# Redesigning a minibinder against a DUF7662 domain-containing protein

The target was a DUF7662 domain-containing protein from an Actinomycetes bacterium.

Target sequence: MTNELRWSARELKSELNRYEEELRAAGKTRNTINTYVQHPERFINWLEGRYRPTQADASWNPGPPAGGYDRATFGEGRMSGGTSRYDPLKRYLAERTDPVIHLSFGEIERIIGGPLPASARRHRPWWANERSGSHVHASAWMGAGRRTTNVDLNAAVVDFVR

Starting binder sequence: SREELERRLLEYFGGYEEVVSPESLKELGLSEETAKKIAEYVVESIEEVIEFSPSESAAIFRLISRLRSIPPEIGLKILRRIFLKED

A model of the two together, with the target as the first chain:
């Protein structure tokens, strides 16, 4: 048996529909869901012969994923959430012993080195303590052993509690 | 349970170190330096989705999405190796 031990493209399609349902149940908008499933759809289309990458590239940027730092020089092979742009926030929260850390959105942006997405400023569910979907931002604070509370979008502040 | 989910995810992604080693990735035409950086990123991505995903579906598609920063000619082949292991 050629053991497709894991998945066929057809099974991945079915599972992607289930994932979309999970994201919708978590309160994501259609546009946000489309963003999250875009690359999975590209992979499935490629498996089925409907997408061809154009060119291997000398222009590939081997730099780190989100967060704007070079993971190769950093020497971290650890299982932290250290590959996301929110990794500096995870580190900041994990290093402090305070039972409550109060941060403005501007302070969070300084910690991560870039702007929060519009969803963070408009939609309270962005701050939810959930592990479903593509919530890499929640993995940062939950991975630091904390949960968000007292989210105030008008004042642009949030608390991170243990 | 969280422990059961992690066990199942390790089984799903079992042997990932072999298929995403720098040696294995150099076969795709990458320099040694680039292969090491990509291998590190992929391993960390797998470990992160195992540790933090709430479901198998989330782990699968979070991993696929995390690899979008890798050029498609390389990243799609890595994803195929991880998900569609063939004898």
């Amino acid at each position: 048996m050629t053991n497709e031990l894991r998945w066929s493209a057809r099974e991945l399609k079915s599972e992607l529909n289930r994932y979309e349902e999970e994201l919708r149940a978590a309160g994501k908008t259609r546009n946000t869901i489309n963003t999250y499933v875009q690359h999975p759809e590209r992979f499935i289309n490629w498996l089925e012969g409907r997408y061809r990458p154009t060119q291997a590239d000398a222009s590939w940027n081997p730099g780190p994923p989100a967060g704007g730092y070079d993971r190769a020089t950093f020497g971290e092979g650890r299982m932290s959430g250290g590959t996301s742009r929110y990794d500096p926030l995870k580190r900041y929260l994990a290093e402090r012993t305070d039972p409550v850390i109060h941060l403005s959105f501007g302070e969070i942006e300084r910690i991560i080195g870039g702007p929060l997405p519009a969803s963070a400023r408009r939609h309270r569910p962005w701050w939810a303590n959930e592990r479903s979907g593509s919530h890499v931002h929640a993995s940062a604070w939950m991975g630091a052993g904390r949960r968000t509370t007292n989210v105030d979008l008008n004042a642009a502040v949030v608390d991170f509690v243990r | 349970s969280r422990e059961e989910l992690e066990r199942r995810l390790l089984e799903y992604f079992g042997g990932y170190e072999e298929v995403v080693s720098p040696e294995s990735l150099k076969e795709l035409g990458l320099s040694e330096e680039t292969a090491k950086k990509i291998a590190e990123y992929v391993v960390e991505s797998i470990e992160e989705v195992i540790e933090f995903s709430p479901s198998e579906s989330a782990a699968i598609f979070r991993l696929i999405s995390r690899l979008r920063s890798i050029p498609p000619e390389i990243g799609l082949k890595i994803l195929r190796r991880i998900f569609l292991k063939e004898d």

Every structure and every shift in binding described here was predicted, and none was measured.

## Round 1: Glu51 to Leu and Phe61 to Leu

Changing binder Glu51 and Phe61 both to Leu sent computed binding far below that of the starting design. Glu51, in helix 4, had made no steady target contact, while Phe61, in helix 5, had rested against target Glu15, Leu16, Tyr19 and Pro40. Losing that ring was the likelier cause, but the variant could not be placed reliably, so its contacts were unknown.

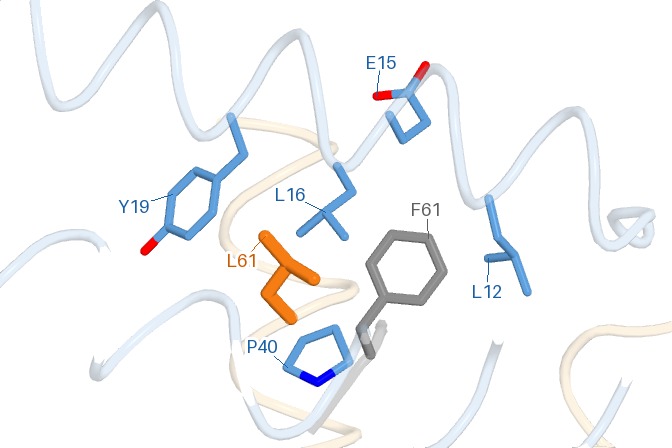
Binder Phe61 to Leu, with the old side chain gray, the new one orange, and target Leu12, Glu15, Leu16, Tyr19 and Pro40 blue. Here and below, any dashes link polar atoms that lie close in one sampled model; the text goes by what most predictions agree on, which may be fewer bonds.

## Round 2: Glu47 to Gln and Phe61 to Ile

With binder Glu47 changed to Gln and Phe61 to Ile, the design scored below the start. Position 47, in helix 4, had no lasting contact in either form. Ile61 reached the same target residues as Phe had, in a shifted pose. A branched side chain may have filled the site less well than a flat ring, though the two changes were not separated.

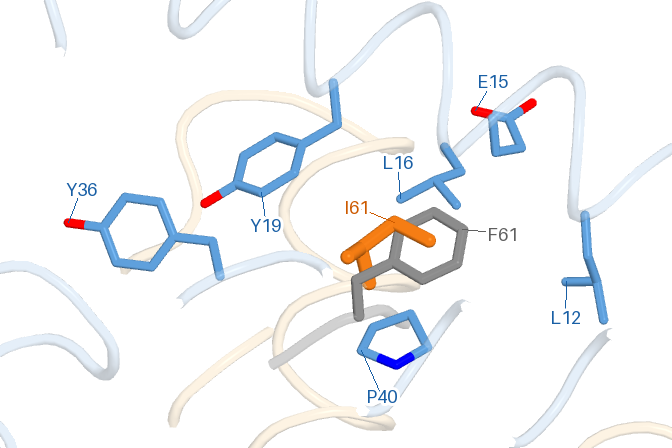
Binder Phe61 to Ile, near target Glu15, Leu16, Tyr19 and Pro40.

## Round 3: Arg68 to Glu

Predicted affinity fell when Arg68, in the binder loop after helix 5, became Glu. Both side chains lay against target His39, but the binder moved and its Ser57 stopped packing against target Glu15. The charge reversal may have unsettled the fit, and the starting design stayed in place.

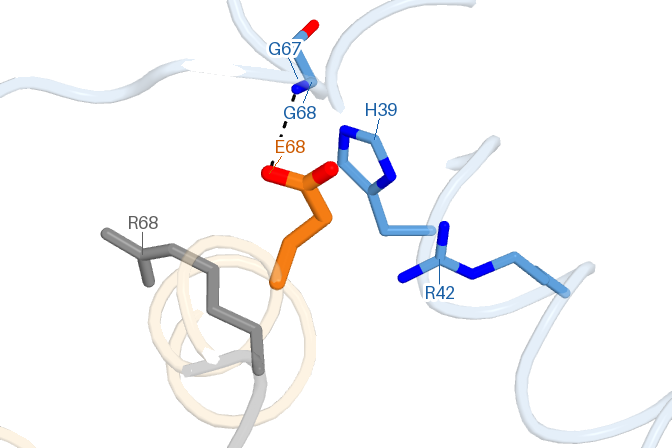
Binder Arg68 to Glu, beside target His39 and Arg42.

## Round 4: Lys36 to Arg

Changing Lys36 to Arg in binder helix 4 raised predicted affinity. Neither positively charged side chain held a steady target contact. The pose adjusted and binder Glu47 met target Pro117, but the contacts offered no direct explanation for the gain. Arg36 was carried forward in the best design so far.

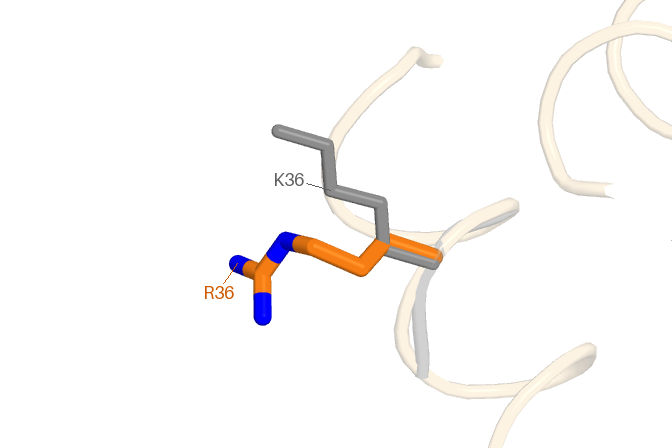
Binder Lys36 to Arg, with the old binder laid onto the new pose and no target residue close enough to draw.

## Round 5: Arg62 to Tyr and Arg68 to Gln

Binder Arg62 to Tyr, together with Arg68 to Gln, scored far below the best design so far. In helix 5, Arg62 had only grazed the target, whereas Tyr62 leaned on target Phe74. Gln68 kept the contact with target His39. Elsewhere, binder Ser55 lost its hydrogen bond to target Glu22, a possible cost that could not be assigned to either change.

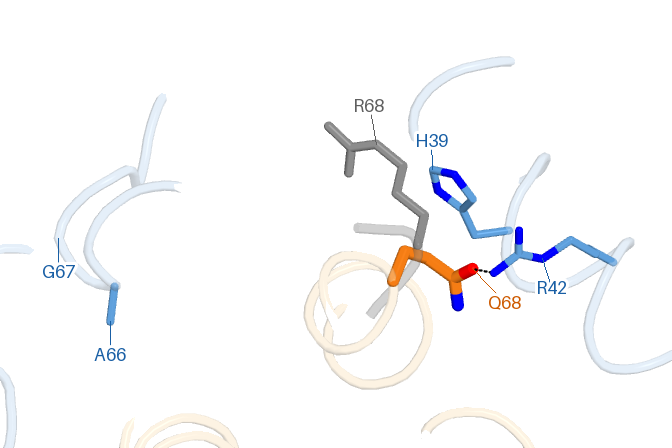
Binder Arg68 to Gln, beside target His39 and Arg42.

## Round 6: Ser57 to Ala

Computed binding went down sharply when Ser57, in binder helix 5, became Ala. Serine had hydrogen-bonded to target Glu15 and fitted against both Glu15 and Tyr19, while alanine kept only Tyr19. Since the change removed just a hydroxyl group, the result suggested that this small hydrogen-bond donor helped anchor the helix.

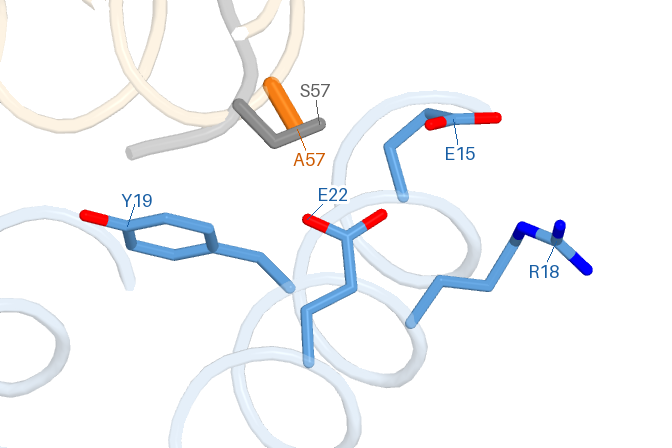
Binder Ser57 to Ala, among target Glu15, Arg18, Tyr19 and Glu22.

## Round 7: Glu48 to Asp

The predicted effect of Glu48 to Asp, in binder helix 4, was negative. Glutamate had no stable partner on the target, and the shorter aspartate only brushed target Ser134. As the pose shifted, binder Glu47 left target Pro117 and binder Ile64 reached target His39. This exchange did not clearly account for the decline.

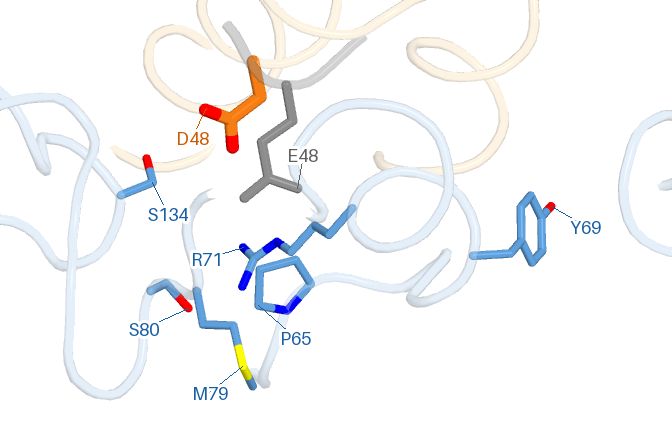
Binder Glu48 to Asp, with target residues including Tyr69, Arg71 and Ser134.

## Round 8: Glu48 to Asp and Leu76 to Phe

Pairing binder Glu48 to Asp with Leu76 to Phe made the design more likely to bind, by the model. In helix 6, Leu76 had touched target Phe43, Trp46, Tyr51 and Pro53. Phe76 kept the aromatic neighbors, gave up Pro53 and reached target His39 and Arg42, while Asp48 made no steady contact.

Because Asp48 alone had been unfavorable, the gain pointed to Phe76, whose larger ring probably fitted this aromatic patch more fully. Both changes were carried forward.

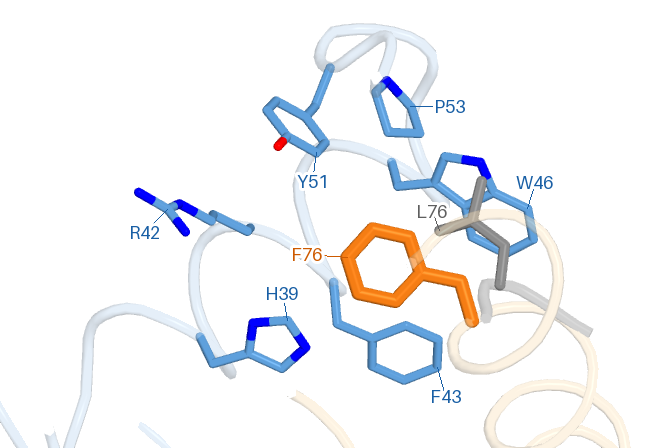
Binder Leu76 to Phe, among target His39, Arg42, Phe43, Trp46, Tyr51 and Pro53.

## Round 9: Phe61 to His and Arg68 to Asn

Binder Phe61 to His and Arg68 to Asn together lowered predicted affinity. His61 kept the old ring's neighbors and added hydrogen bonds to the backbone of target Leu12 and Leu16, while Asn68 hydrogen-bonded to target His39. However, binder Ile64 and Phe76 both lost touch with His39. The new bonds may not have repaid the lost packing and the cost of burying a polar ring.

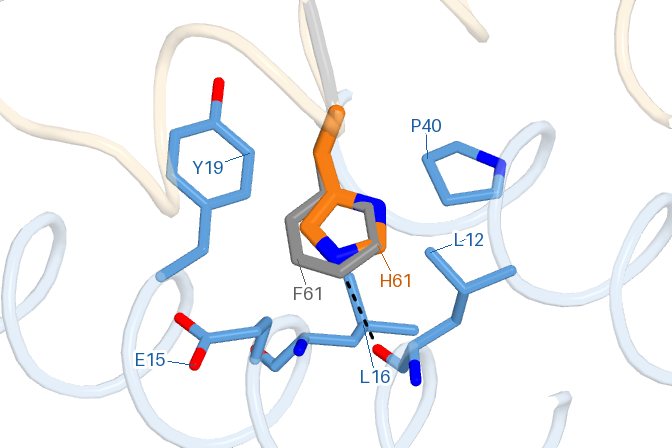
Binder Phe61 to His near target Leu12, Glu15, Leu16 and Tyr19, with the old binder laid onto the new pose.

## Round 10: Leu67 to Arg

Changing Leu67 to Arg in binder helix 5 left the design much less likely to bind, by the model. Leucine had made only glancing contact with target His39, and the variant yielded no trustworthy pose. A long, charged side chain might have disturbed the binder's own packing, but the contacts could not establish that.

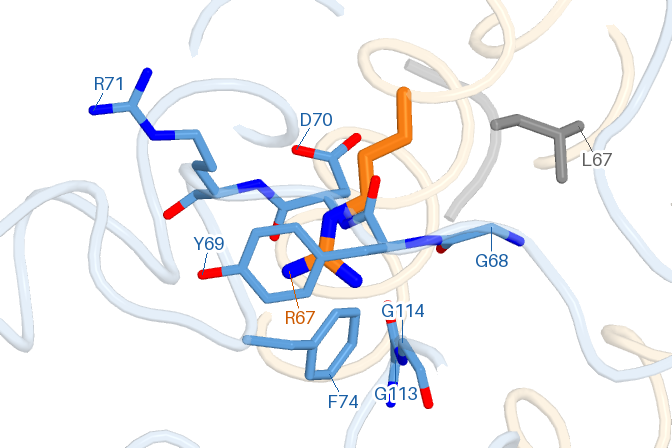
Binder Leu67 to Arg, laid onto the earlier design's pose, with target residues including Tyr69, Asp70, Arg71 and Phe74.

## Round 11: Leu79 to Pro and Arg80 to Val

Computed binding dropped steeply with Leu79 to Pro and Arg80 to Val, both in binder helix 6. Leu79 had sat against target Phe43, and Arg80 along target Trp46 and Leu47. No dependable complex emerged for the variant. Proline lacks the backbone hydrogen that a helix uses for bonding, and valine lacks arginine's reach, so either could have contributed.

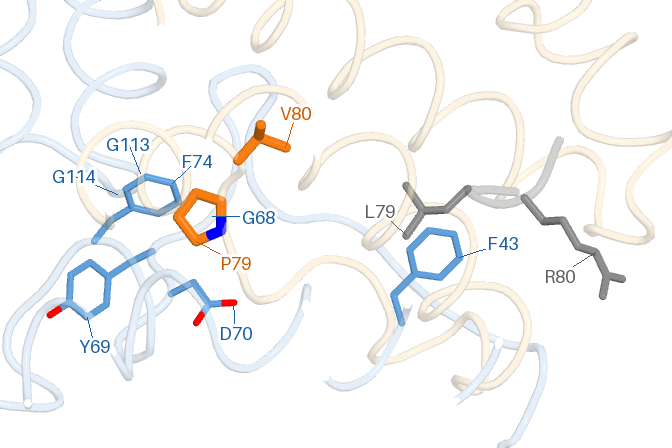
Binder Leu79 to Pro and Arg80 to Val, laid onto the earlier design's pose, with target residues including Phe43, Tyr69 and Phe74.

## Round 12: Phe76 to Leu and Leu84 to Lys

Returning binder Phe76 to Leu while changing Leu84 to Lys had a strongly negative predicted effect. Leu76 regained target Pro53 but lost His39 and Arg42. Farther along helix 6, Lys84 gave up leucine's hydrophobic contact with target Leu47, and binder Phe83 lost its backbone hydrogen bond with target Trp7. Undoing the earlier gain probably explained part of the fall, and the new charge may have added to it.

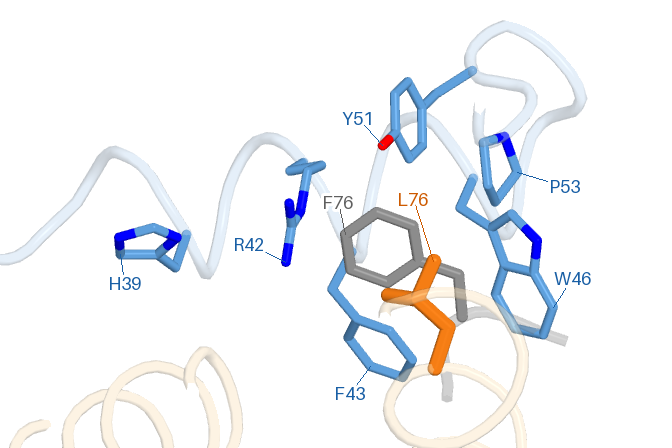
Binder Phe76 to Leu, among target His39, Arg42, Phe43, Trp46, Tyr51 and Pro53.

## Round 13: Ile64 to Met and Leu79 to Thr

The binder carrying Ile64 to Met and Leu79 to Thr scored below the best design so far. Met64, in helix 5, kept target Pro40 and Phe43 but traded His39 for Leu12. Thr79 still met Phe43. A smaller, polar threonine may have suited that ring less well than leucine, although the flexible methionine could also have been responsible.

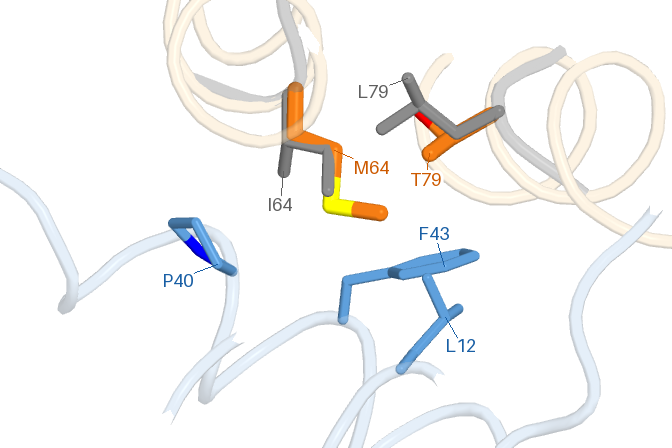
Binder Ile64 to Met and Leu79 to Thr near target Leu12, Pro40 and Phe43, with the old binder laid onto the new pose.

## Round 14: Tyr12 to Arg and Glu47 to Ser

When binder Tyr12 became Arg and Glu47 became Ser, predicted affinity rose. In helix 1, Arg12 preserved tyrosine's packing against target Leu5 and Trp7 and added a hydrogen bond to the backbone of target Arg6. Neighboring binder Phe13 also settled onto Trp7, while position 47 had no steady contact before or after.

Arginine's long stem and hydrogen-bonding tip plausibly suited this stretch of the target, but Ser47 could not be ruled out as a contributor. Both changes were kept.

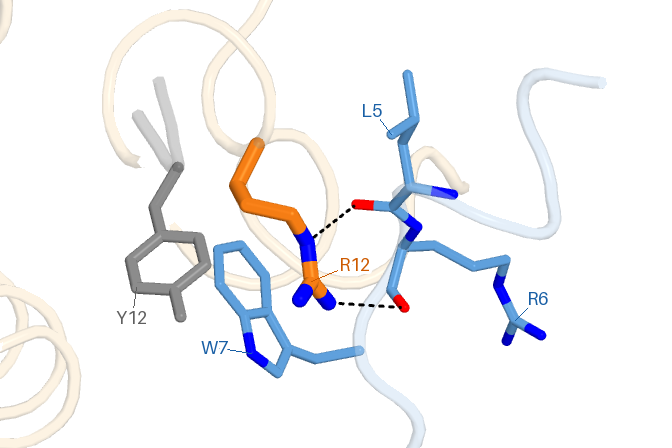
Binder Tyr12 to Arg, beside target Leu5, Arg6 and Trp7.

## Round 15: Glu56 to Gln

Changing Glu56 to Gln in binder helix 5 left computed binding essentially level. Glutamate had sat near the similarly charged target Glu15, whereas neutral glutamine touched it and formed a hydrogen bond. The contacts did not explain why this apparently better pairing brought no gain, and Glu56 was retained.

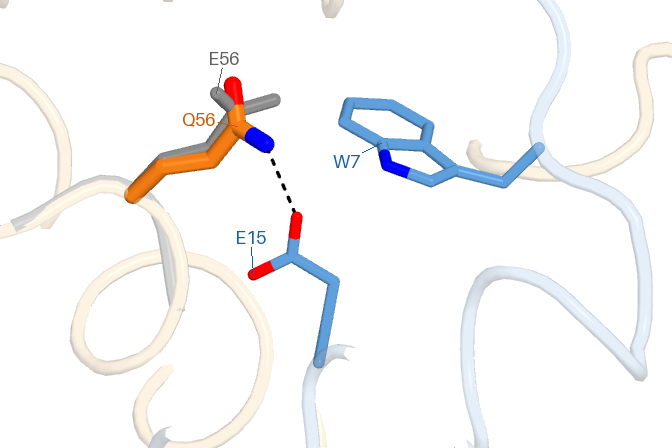
Binder Glu56 to Gln near target Trp7 and Glu15, with the old binder laid onto the new pose.

## Round 16: Arg12 to Ile and Phe61 to Leu

Binder Arg12 to Ile combined with Phe61 to Leu produced a large fall in predicted affinity. Ile12 held target Trp7 but lost Leu5 and the hydrogen bond to the Arg6 backbone, and binder Phe13 left Trp7. Leu61 retained phenylalanine's neighbors, though perhaps with a looser fit. Both sites may have contributed.

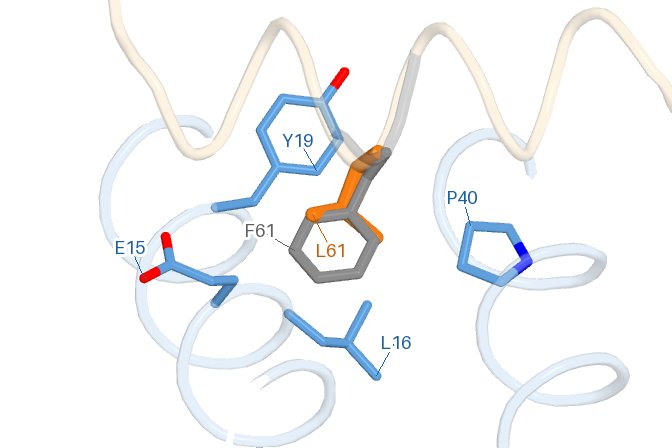
Binder Phe61 to Leu near target Glu15, Leu16, Tyr19 and Pro40, with the old binder laid onto the new pose.

## Round 17: Phe61 to Trp

On its own, binder Phe61 to Trp scored far below the best design so far. Tryptophan kept the old contacts, reached target Ile44 and hydrogen-bonded to the backbone of target Glu15. Yet binder Arg12 lost target Leu5, and binder Glu86 lost its salt bridge with target Arg6. The bulkier ring seemed to fit only by displacing the binder.

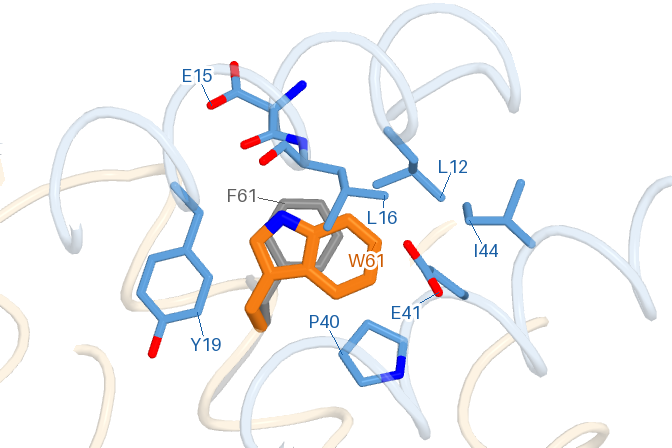
Binder Phe61 to Trp near target Glu15, Leu16, Tyr19, Pro40 and Ile44, with the old binder laid onto the new pose.

## Round 18: Pro72 to Glu and Ile82 to Leu

With Pro72 changed to Glu and Ile82 to Leu in binder helix 6, computed binding went down. Glu72 kept proline's contact with target Pro53 and added a salt bridge to Arg42, plus hydrogen bonds to Tyr51 and the Thr54 backbone. The backbone of binder Leu82 gained a hydrogen bond to target Arg6.

Costs elsewhere may have outweighed these additions. Binder Phe13 left target Trp7, the salt bridge from binder Glu86 to target Arg6 broke, and binder Arg66 approached the similarly charged target Arg71.

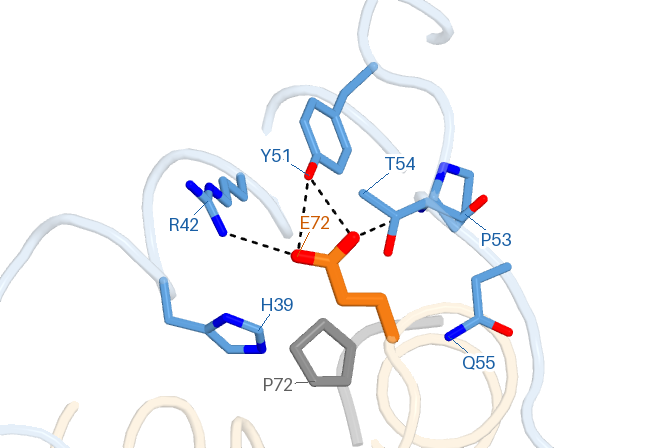
Binder Pro72 to Glu, near target Arg42, Tyr51, Pro53 and Thr54.

## The final design

The overall best was the design from round 14, whose predicted binding was far above that of the start. It carried Tyr12 to Arg, Lys36 to Arg, Glu47 to Ser, Glu48 to Asp and Leu76 to Phe, and its interface was modelled with confidence.

Final binder sequence: SREELERRLLERFGGYEEVVSPESLKELGLSEETARKIAEYVVESISDVIEFSPSESAAIFRLISRLRSIPPEIGFKILRRIFLKED

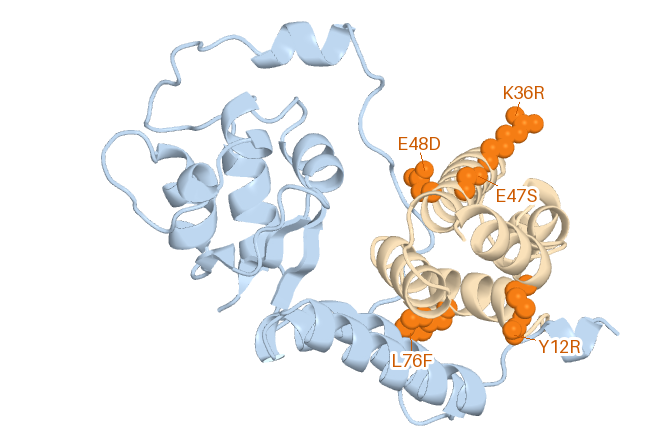
The whole final complex, with the target pale blue, the binder pale orange and the side chains that differ from the start as orange spheres.

## What the predictions favored for this target

The predictions favored a closely fitted hydrophobic face on binder helices 5 and 6. Phenylalanine was preferred to leucine at position 76, against target Phe43, Trp46 and Tyr51. It also appeared best at position 61, against target Leu16, Tyr19 and Pro40, where every replacement scored lower, although only Trp was tested alone. Binder Ile64, Leu79, Arg80 and Leu84 completed this face, and the paired changes that altered them all lowered computed binding.

Around that face, the model favored a small hydrogen-bond donor at binder position 57, facing target Glu15. At position 12, arginine appeared useful for lying along target Leu5 and Trp7 while bonding to the Arg6 backbone, though it was never changed alone. Binder Arg36 helped without an evident contact.

The results argued against extra bulk at binder position 61, arginine at 67 and glutamate at 68, and less directly against proline or threonine at 79 and lysine at 84. Extra hydrogen bonds and salt bridges were not enough on their own, since several variants gained them, lost established contacts elsewhere and fell in predicted affinity.